# A nanobody against a helical face of TrkA

The nanobody covered a largely helical surface of TrkA, a Trk system potassium uptake protein from Actinomycetota. Arginines were scattered across this surface among aliphatic, aromatic and acidic side chains, and a short stretch of loop lay along one edge.

Target sequence: MHVIIAGCGRVGSSLSLSLDRLGHSVVVVDKDSKAFEKLKSSFKGKKLRGFVFDRKTLEEAGIKDADAFAAVTSGDNSNIVSARVAREHYRVPTVVARIYDPRRAQVYQRLGIQTVATVRWTTDQTLRVLIPEEVPVEHTIENGEVVIMTMAAPPELVGKPALSFDEEGRRRVVALSRFGVPRVPDASLTVQEGDILHLSTERARASEVVKELKAAAGGTQ

Starting nanobody: QVQLVESGGGLVQPGGSLRLSCAASGFTSSITIAGWYRQAPGKQRELVARFYGTDLTDYADSVKGRFTISGDNAKNTVYLQMNSLKPEDTAVYYCNAEDNWRIDGGKLAAYWGQGTQVTVSS

Folding the sequences together gives this model.
Amino acid sequence: MHVIIAGCGRVGSSLSLSLDRLGHSVVVVDKDSKAFEKLKSSFKGKKLRGFVFDRKTLEEAGIKDADAFAAVTSGDNSNIVSARVAREHYRVPTVVARIYDPRRAQVYQRLGIQTVATVRWTTDQTLRVLIPEEVPVEHTIENGEVVIMTMAAPPELVGKPALSFDEEGRRRVVALSRFGVPRVPDASLTVQEGDILHLSTERARASEVVKELKAAAGGTQ
Amino acid sequence: QVQLVESGGGLVQPGGSLRLSCAASGFTSSITIAGWYRQAPGKQRELVARFYGTDLTDYADSVKGRFTISGDNAKNTVYLQMNSLKPEDTAVYYCNAEDNWRIDGGKLAAYWGQGTQVTVSS
Repeated sequence: MHVIIAGCGRVGSSLSLSLDRLGHSVVVVDKDSKAFEKLKSSFKGKKLRGFVFDRKTLEEAGIKDADAFAAVTSGDNSNIVSARVAREHYRVPTVVARIYDPRRAQVYQRLGIQTVATVRWTTDQTLRVLIPEEVPVEHTIENGEVVIMTMAAPPELVGKPALSFDEEGRRRVVALSRFGVPRVPDASLTVQEGDILHLSTERARASEVVKELKAAAGGTQ
Repeated sequence: QVQLVESGGGLVQPGGSLRLSCAASGFTSSITIAGWYRQAPGKQRELVARFYGTDLTDYADSVKGRFTISGDNAKNTVYLQMNSLKPEDTAVYYCNAEDNWRIDGGKLAAYWGQGTQVTVSS
């Protein structure tokens, strides 16, 4: 693939190195030539000094034949303008923009620009660490009625097979995390104290499942 | 309050020229994406030219080589230079500009002028 990375900050340099290592044709663009120092000598792609929305710069980067464009500068306005130029003027098939403001990100997604809301992702991950019991739903399948939820393994399950926790038509243990390392359980995987269970269940039943499991844990306090 | 005011329309003979202006006020930042659209009677509004706040522009095929869009950031104004005008260019011309920092009702804030009539006839 021929990929243009607009911005050589922390994200842009990491993307450029990763894509280069995978054997893709990479051009990274930054207005500041010092930014290219993050790329290390192992980077085999092209470094191009210029503005990410300038015609000469973009065409020198090969945008007319680009398969993908990633707008990952520190500024939402630069990312929006360059991404729209890539998508609407040059018709690049895959355009991604990093947008810090979640409300702006949502608007541009409706315009056909894929967005990465770094602040929202970081916020969501931080909340799951800080208040895990108040954010039990990890993922919603098909924007619909089945969710993946997380909870601490009940003490009564310690020493029992993780899959004994399954209940046909109600929940499935899809993964077990131990010391931050997730596993797909097999019949021999037994629950240990401190394990985190990842369960599929219906959205309508998620709070019911939590209550049942807390009650099964013997847990009135 | 954001406003866009078009000017420069009028009656002109085929082969003539007009310069349309779109003066913007009340934007939270400089105009970065703006354009000119036109609507002939009984037809849908169509894009004529788009300006990305740089040297990047888009033109409808029917006006390429004849029309030039440009901007003056100091005056917050977008221009459309129309040369070699043809009768089929007769339409109401509308300025459109986006405020990339403002979201109204969950949508990107985009603004339209009231339009200026361009009539090309002998």

Every structure here was computed, and every verdict on binding was a prediction drawn from the modelled interface rather than a measurement. Numbering runs sequentially along each chain and follows no antibody scheme.

In the starting design, the binder's CDR2 lay against target F53, R55, V85, H89 and Y90. CDR1 met target R84, and CDR3 reached from that arginine to the helical stretch between target R103 and R110. Each variant was made from the running best and compared with it.

## The centre of the site, around target R84 and E88

The first variant, I33Y/W101K, was predicted to stabilize the complex greatly. Binder I33 had rested against target R84. Tyrosine kept that contact and also reached target E88, packing against it and forming a hydrogen bond, a natural pairing of hydroxyl and carboxylate. Binder K101 only grazed target N77 and R104, where tryptophan had packed.

Elsewhere, binder Y52 gained contact with target E88, while binder R50 lost its salt bridge to that glutamate and binder N100 lost its hydrogen bond to target Y108. The credit could not be divided from this variant alone, and both mutations were carried forward.

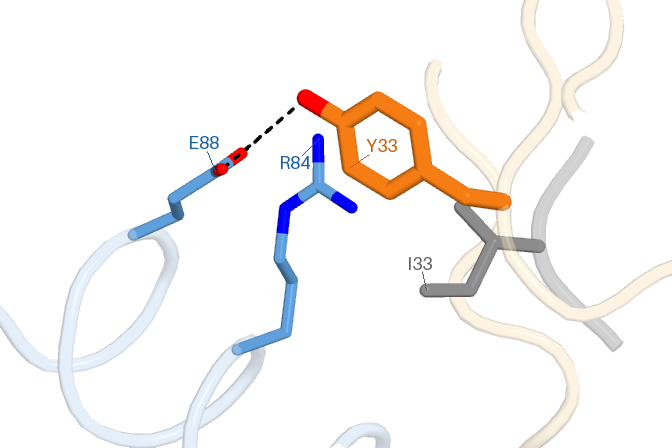
I33Y beside target R84 and E88, with the old side chain in gray, the new one in orange and target residues in blue. Here and below, any dashes link polar atoms that lie close in one sampled model; the discussion ignores those that don't recur across predictions.

With Y33D/T54V/D55E, the modelled interface deteriorated severely. No reliable placement emerged, so there were no new contacts to read. Previously, binder T54 had touched target F53, and binder D55 had hydrogen-bonded with target R55. Replacing the ring of binder Y33 with a negative charge near target E88 was one plausible cause, although either CDR2 mutation could have contributed.

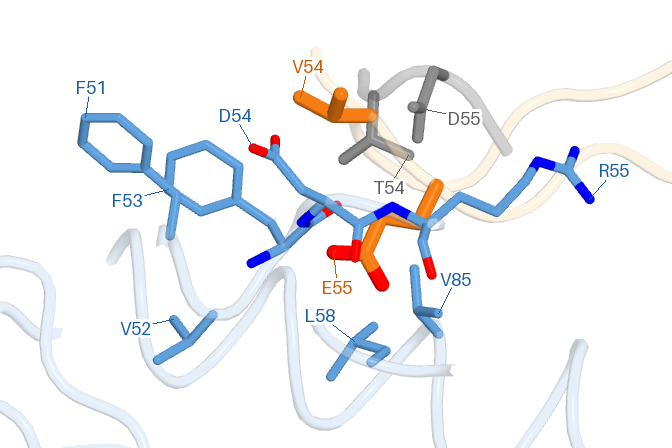
D55E and T54V laid onto the earlier pose, near target F53, D54 and R55.

## The flanks, at target V107 and H89

L108W made the nanobody far less likely to bind, by the model. Binder L108 had nestled against target V107 and Y108, whereas the tryptophan variant could not be positioned with confidence. This hydrophobic patch probably had room for leucine but not for a rigid double ring. Leucine stayed.

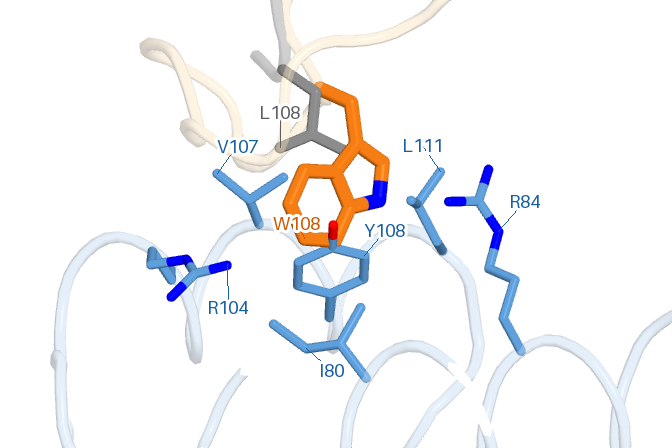
L108W superimposed on the earlier pose, among target V107, Y108 and L111.

The combination L56I/T57H/K101W was expected to enhance affinity, and it became the running best. Binder I56 lay against the same target residues as leucine had: R55, V85, H89 and Y90. Binder H57 only brushed target H89, and the restored W101 again packed against target N77 and R104. Isoleucine's branching may have fitted its patch better, but none of the mutations was isolated here.

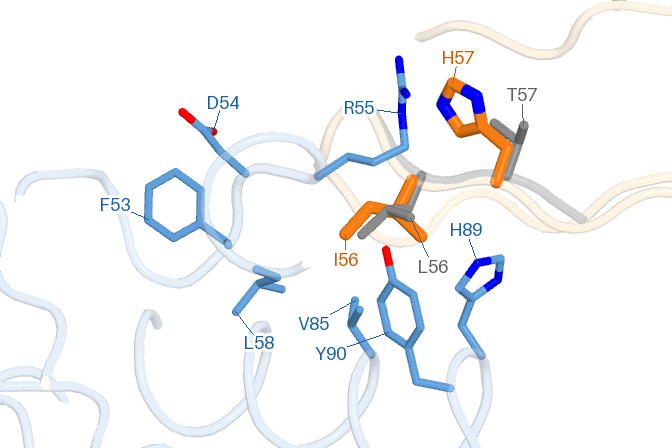
L56I and T57H with target R55, V85, H89 and Y90.

Y33N/H57Q/D58Y was predicted to destabilize the complex sharply and was dropped. The nanobody adopted a different pose, in which its N33 scarcely reached target R84 and its Q57 had no lasting partner. Binder position 58 exchanged a hydrogen bond to target H89 for packing against target F53. Losing the polar links to both target E88 and H89 may have allowed the shift.

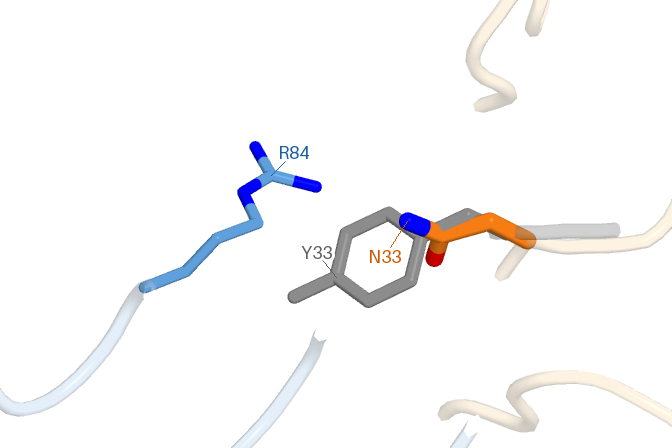
Y33N near target R84, with the old binder laid onto the new pose.

## CDR3 against target N77 and R104

A large loss of affinity was also expected for D58H/N100Q, and again the pose changed. Binder H58 made no steady contact where aspartate had bonded to target H89. Binder Q100 merely skimmed target R104 and V107, without the backbone hydrogen bond that N100 had made to R104. Both variants that replaced binder D58 thus moved the nanobody, suggesting that the aspartate helped to orient it, though neither tested that position alone.

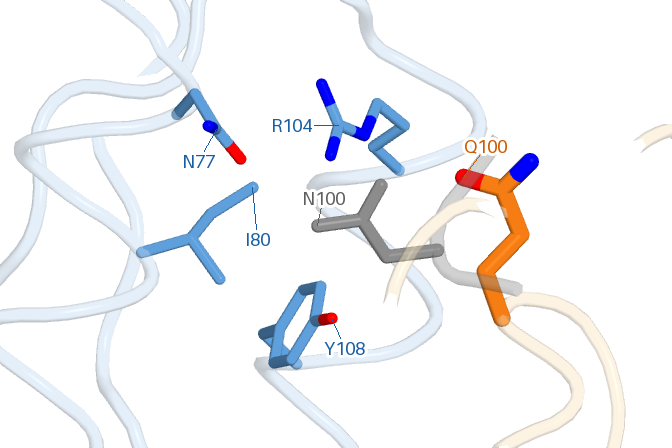
N100Q among target N77, I80, R104 and Y108.

Under N100W/G106W, the modelled interface deteriorated. Binder W100 packed against target N77, I80 and V81, and binder W106 against target R110. However, the backbone hydrogen bonds from these positions to target R104 and R110 disappeared, as did the contact between binder T32 and target V81. The added hydrophobic surface apparently did not repay what it displaced, and neither tryptophan was kept.

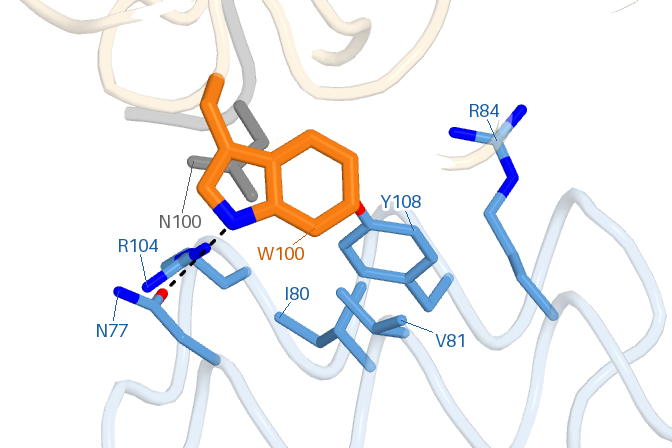
N100W with target N77, I80, V81 and R104.

W101K, this time alone, was predicted to stabilize the complex and joined the running best. Tryptophan's packing against target N77 and R104 gave way to a glancing touch from lysine, so the contacts did not explain the gain. The result did imply that the earlier benefit of L56I/T57H/K101W had come from one or both of its CDR2 mutations.

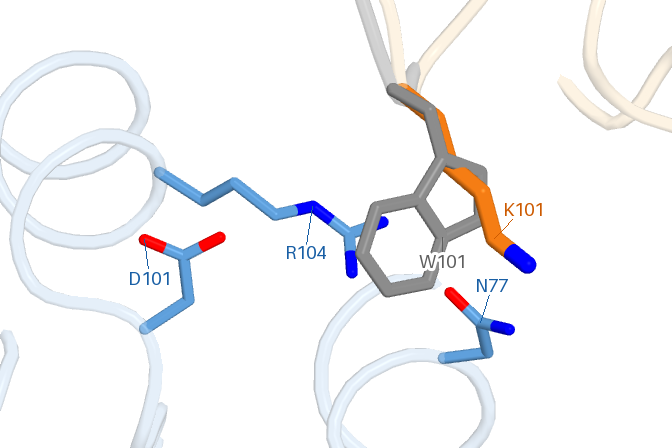
W101K near target N77, D101 and R104.

## The aromatic residues facing target E88

Y33F/Y52W was expected to reduce affinity. Binder F33, unable to hydrogen-bond to target E88, settled against target I80, V81 and R84. Binder W52 kept the tyrosine's contacts with target R84, V85 and E88 but lost H89, and binder T32 left target V81. The salt bridge from binder R50 to target E88 returned without rescuing the variant.

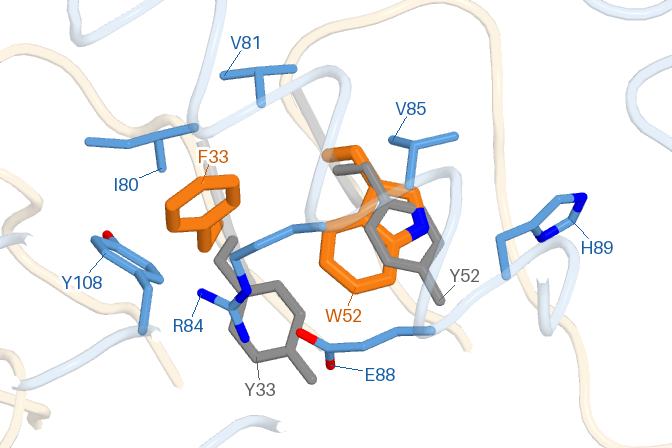
Y33F and Y52W with target V81, R84, V85, E88 and H89.

By itself, Y33F also left the nanobody less likely to bind, by the model. The ring again lay against target I80, V81 and R84, and binder T32 again lost target V81. Phenylalanine differs from tyrosine only by the hydroxyl, so this comparison isolated that group. Its bond to target E88 probably both contributed directly and held CDR1 in position.

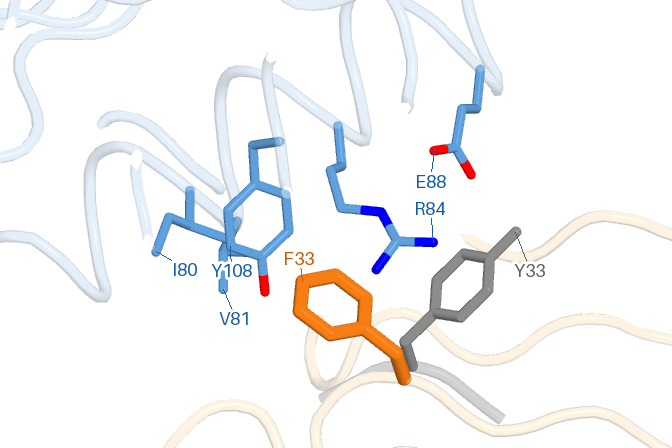
Y33F among target I80, V81, R84 and E88.

Y33Q was predicted to destabilize the complex greatly. Glutamine still touched target R84 but, although able to donate hydrogen bonds, made none to target E88. Polarity alone seemed insufficient without the reach and flat surface of the ring. The running best retained Y33.

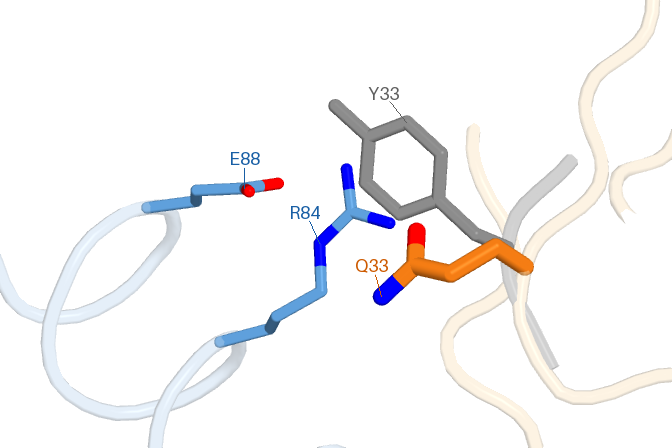
Y33Q beside target R84 and E88.

## Contacts with target R104 and R110

I56V/N100E/G106Y left the expected affinity about the same and was not adopted. Binder V56 preserved the contacts of isoleucine. Binder E100 replaced a backbone hydrogen bond with a salt bridge to target R104, and also packed against and hydrogen-bonded to target Y108. Meanwhile, binder Y106 leaned on target R110 without glycine's backbone bond, and binder T32 lost target V81. Gains and losses may have cancelled.

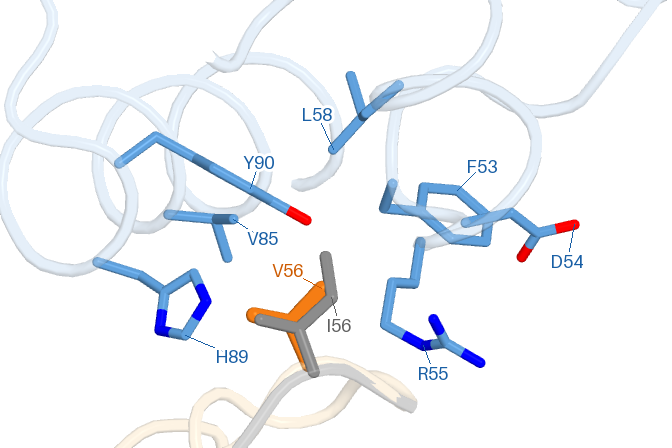
I56V with target R55, V85, H89 and Y90.

After N100P, the modelled interface was essentially unchanged. The backbone hydrogen bond to target R104 survived. Since proline has no backbone NH, that bond presumably used the carbonyl oxygen and needed little from the asparagine side chain. With nothing gained, the binder kept N100.

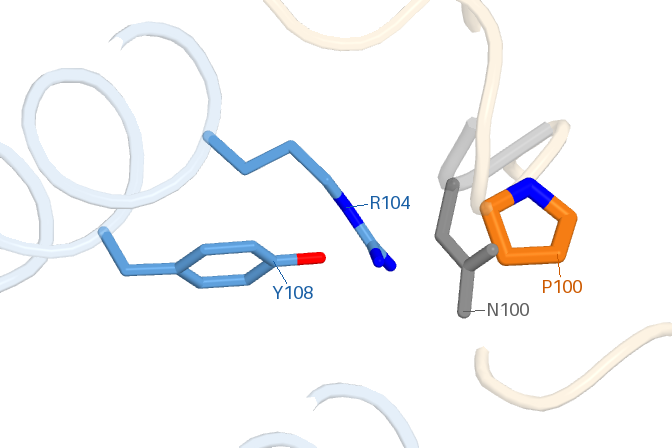
N100P next to target R104 and Y108.

## Acidic residues facing target R55 and R84

T54V/D55W was expected to reduce affinity steeply, and no dependable pose was found. In the running best, binder T54 lay against target F53, while binder D55 packed against target R55 and hydrogen-bonded to its backbone. That aspartate sat close to the like charge of target D54, but any relief from removing it was apparently outweighed. The lost hydrogen bond, tryptophan's bulk or the loss of threonine's hydroxyl could each have been responsible.

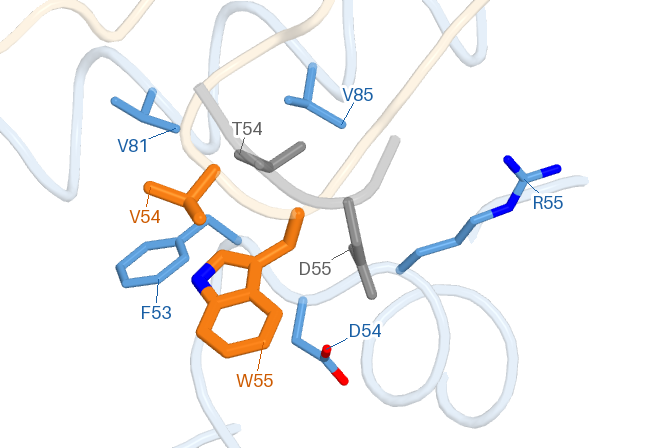
D55W and T54V near target F53, D54 and R55.

The variant I56V/E98K was far less likely to bind, by the model, and its placement remained uncertain. Binder E98 had formed a salt bridge with target R84, so lysine would have set one positive charge against another. Because valine at binder position 56 had been tolerated in another combination, the charge reversal was the likelier cause.

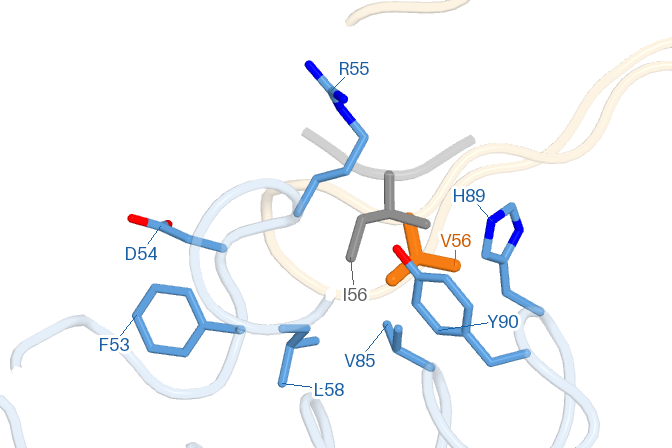
I56V laid onto the earlier pose, near target R55, V85, H89 and Y90.

I56V/G106N was predicted neither to stabilize nor to destabilize the complex appreciably, and the running best stood. Valine again covered target R55, V85, H89 and Y90, while binder N106 packed against target R110 in place of the backbone hydrogen bond. This tolerance of valine strengthened the case against E98K.

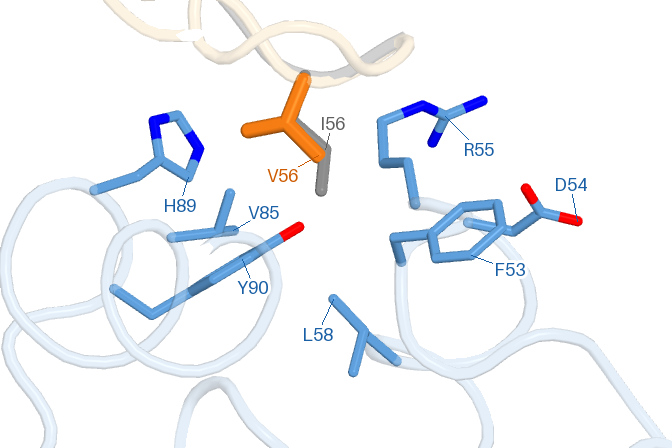
I56V facing target R55, L58, V85, H89 and Y90.

## The whole interface

The best design overall carried I33Y/L56I/T57H/W101K, and its confidently modelled interface was greatly improved over that of the start.

Final nanobody: QVQLVESGGGLVQPGGSLRLSCAASGFTSSITYAGWYRQAPGKQRELVARFYGTDIHDYADSVKGRFTISGDNAKNTVYLQMNSLKPEDTAVYYCNAEDNKRIDGGKLAAYWGQGTQVTVSS

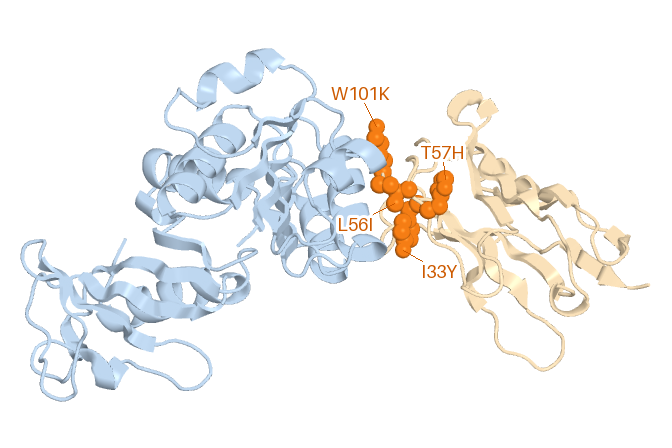
The final complex, with the target in pale blue, the binder in pale orange and the side chains that differ from the start as orange spheres.

At the centre of the site, the predictions favored tyrosine at binder position 33, with its ring against target R84 and its hydroxyl bonded to target E88. Binder Y52 packed alongside it, and an acidic residue at binder position 98 appeared important for pairing with target R84.

On the flanks, they favored moderately sized aliphatic side chains: isoleucine or valine at binder position 56, against target V85, H89 and Y90, and leucine at binder position 108, against target V107 and Y108. The small polar binder residues T54, D55 and D58 also seemed worth keeping, although that evidence came only from combined mutations. Binder positions 100 and 106 were more permissive, and lysine was preferred to tryptophan at 101.

The predictions argued against removing the hydroxyl or ring of binder Y33, placing a positive charge opposite target R84, and adding bulk for its own sake. Tryptophan was unfavorable at both binder positions where its effect was isolated, 101 and 108, and extra packing was no guarantee of higher predicted affinity.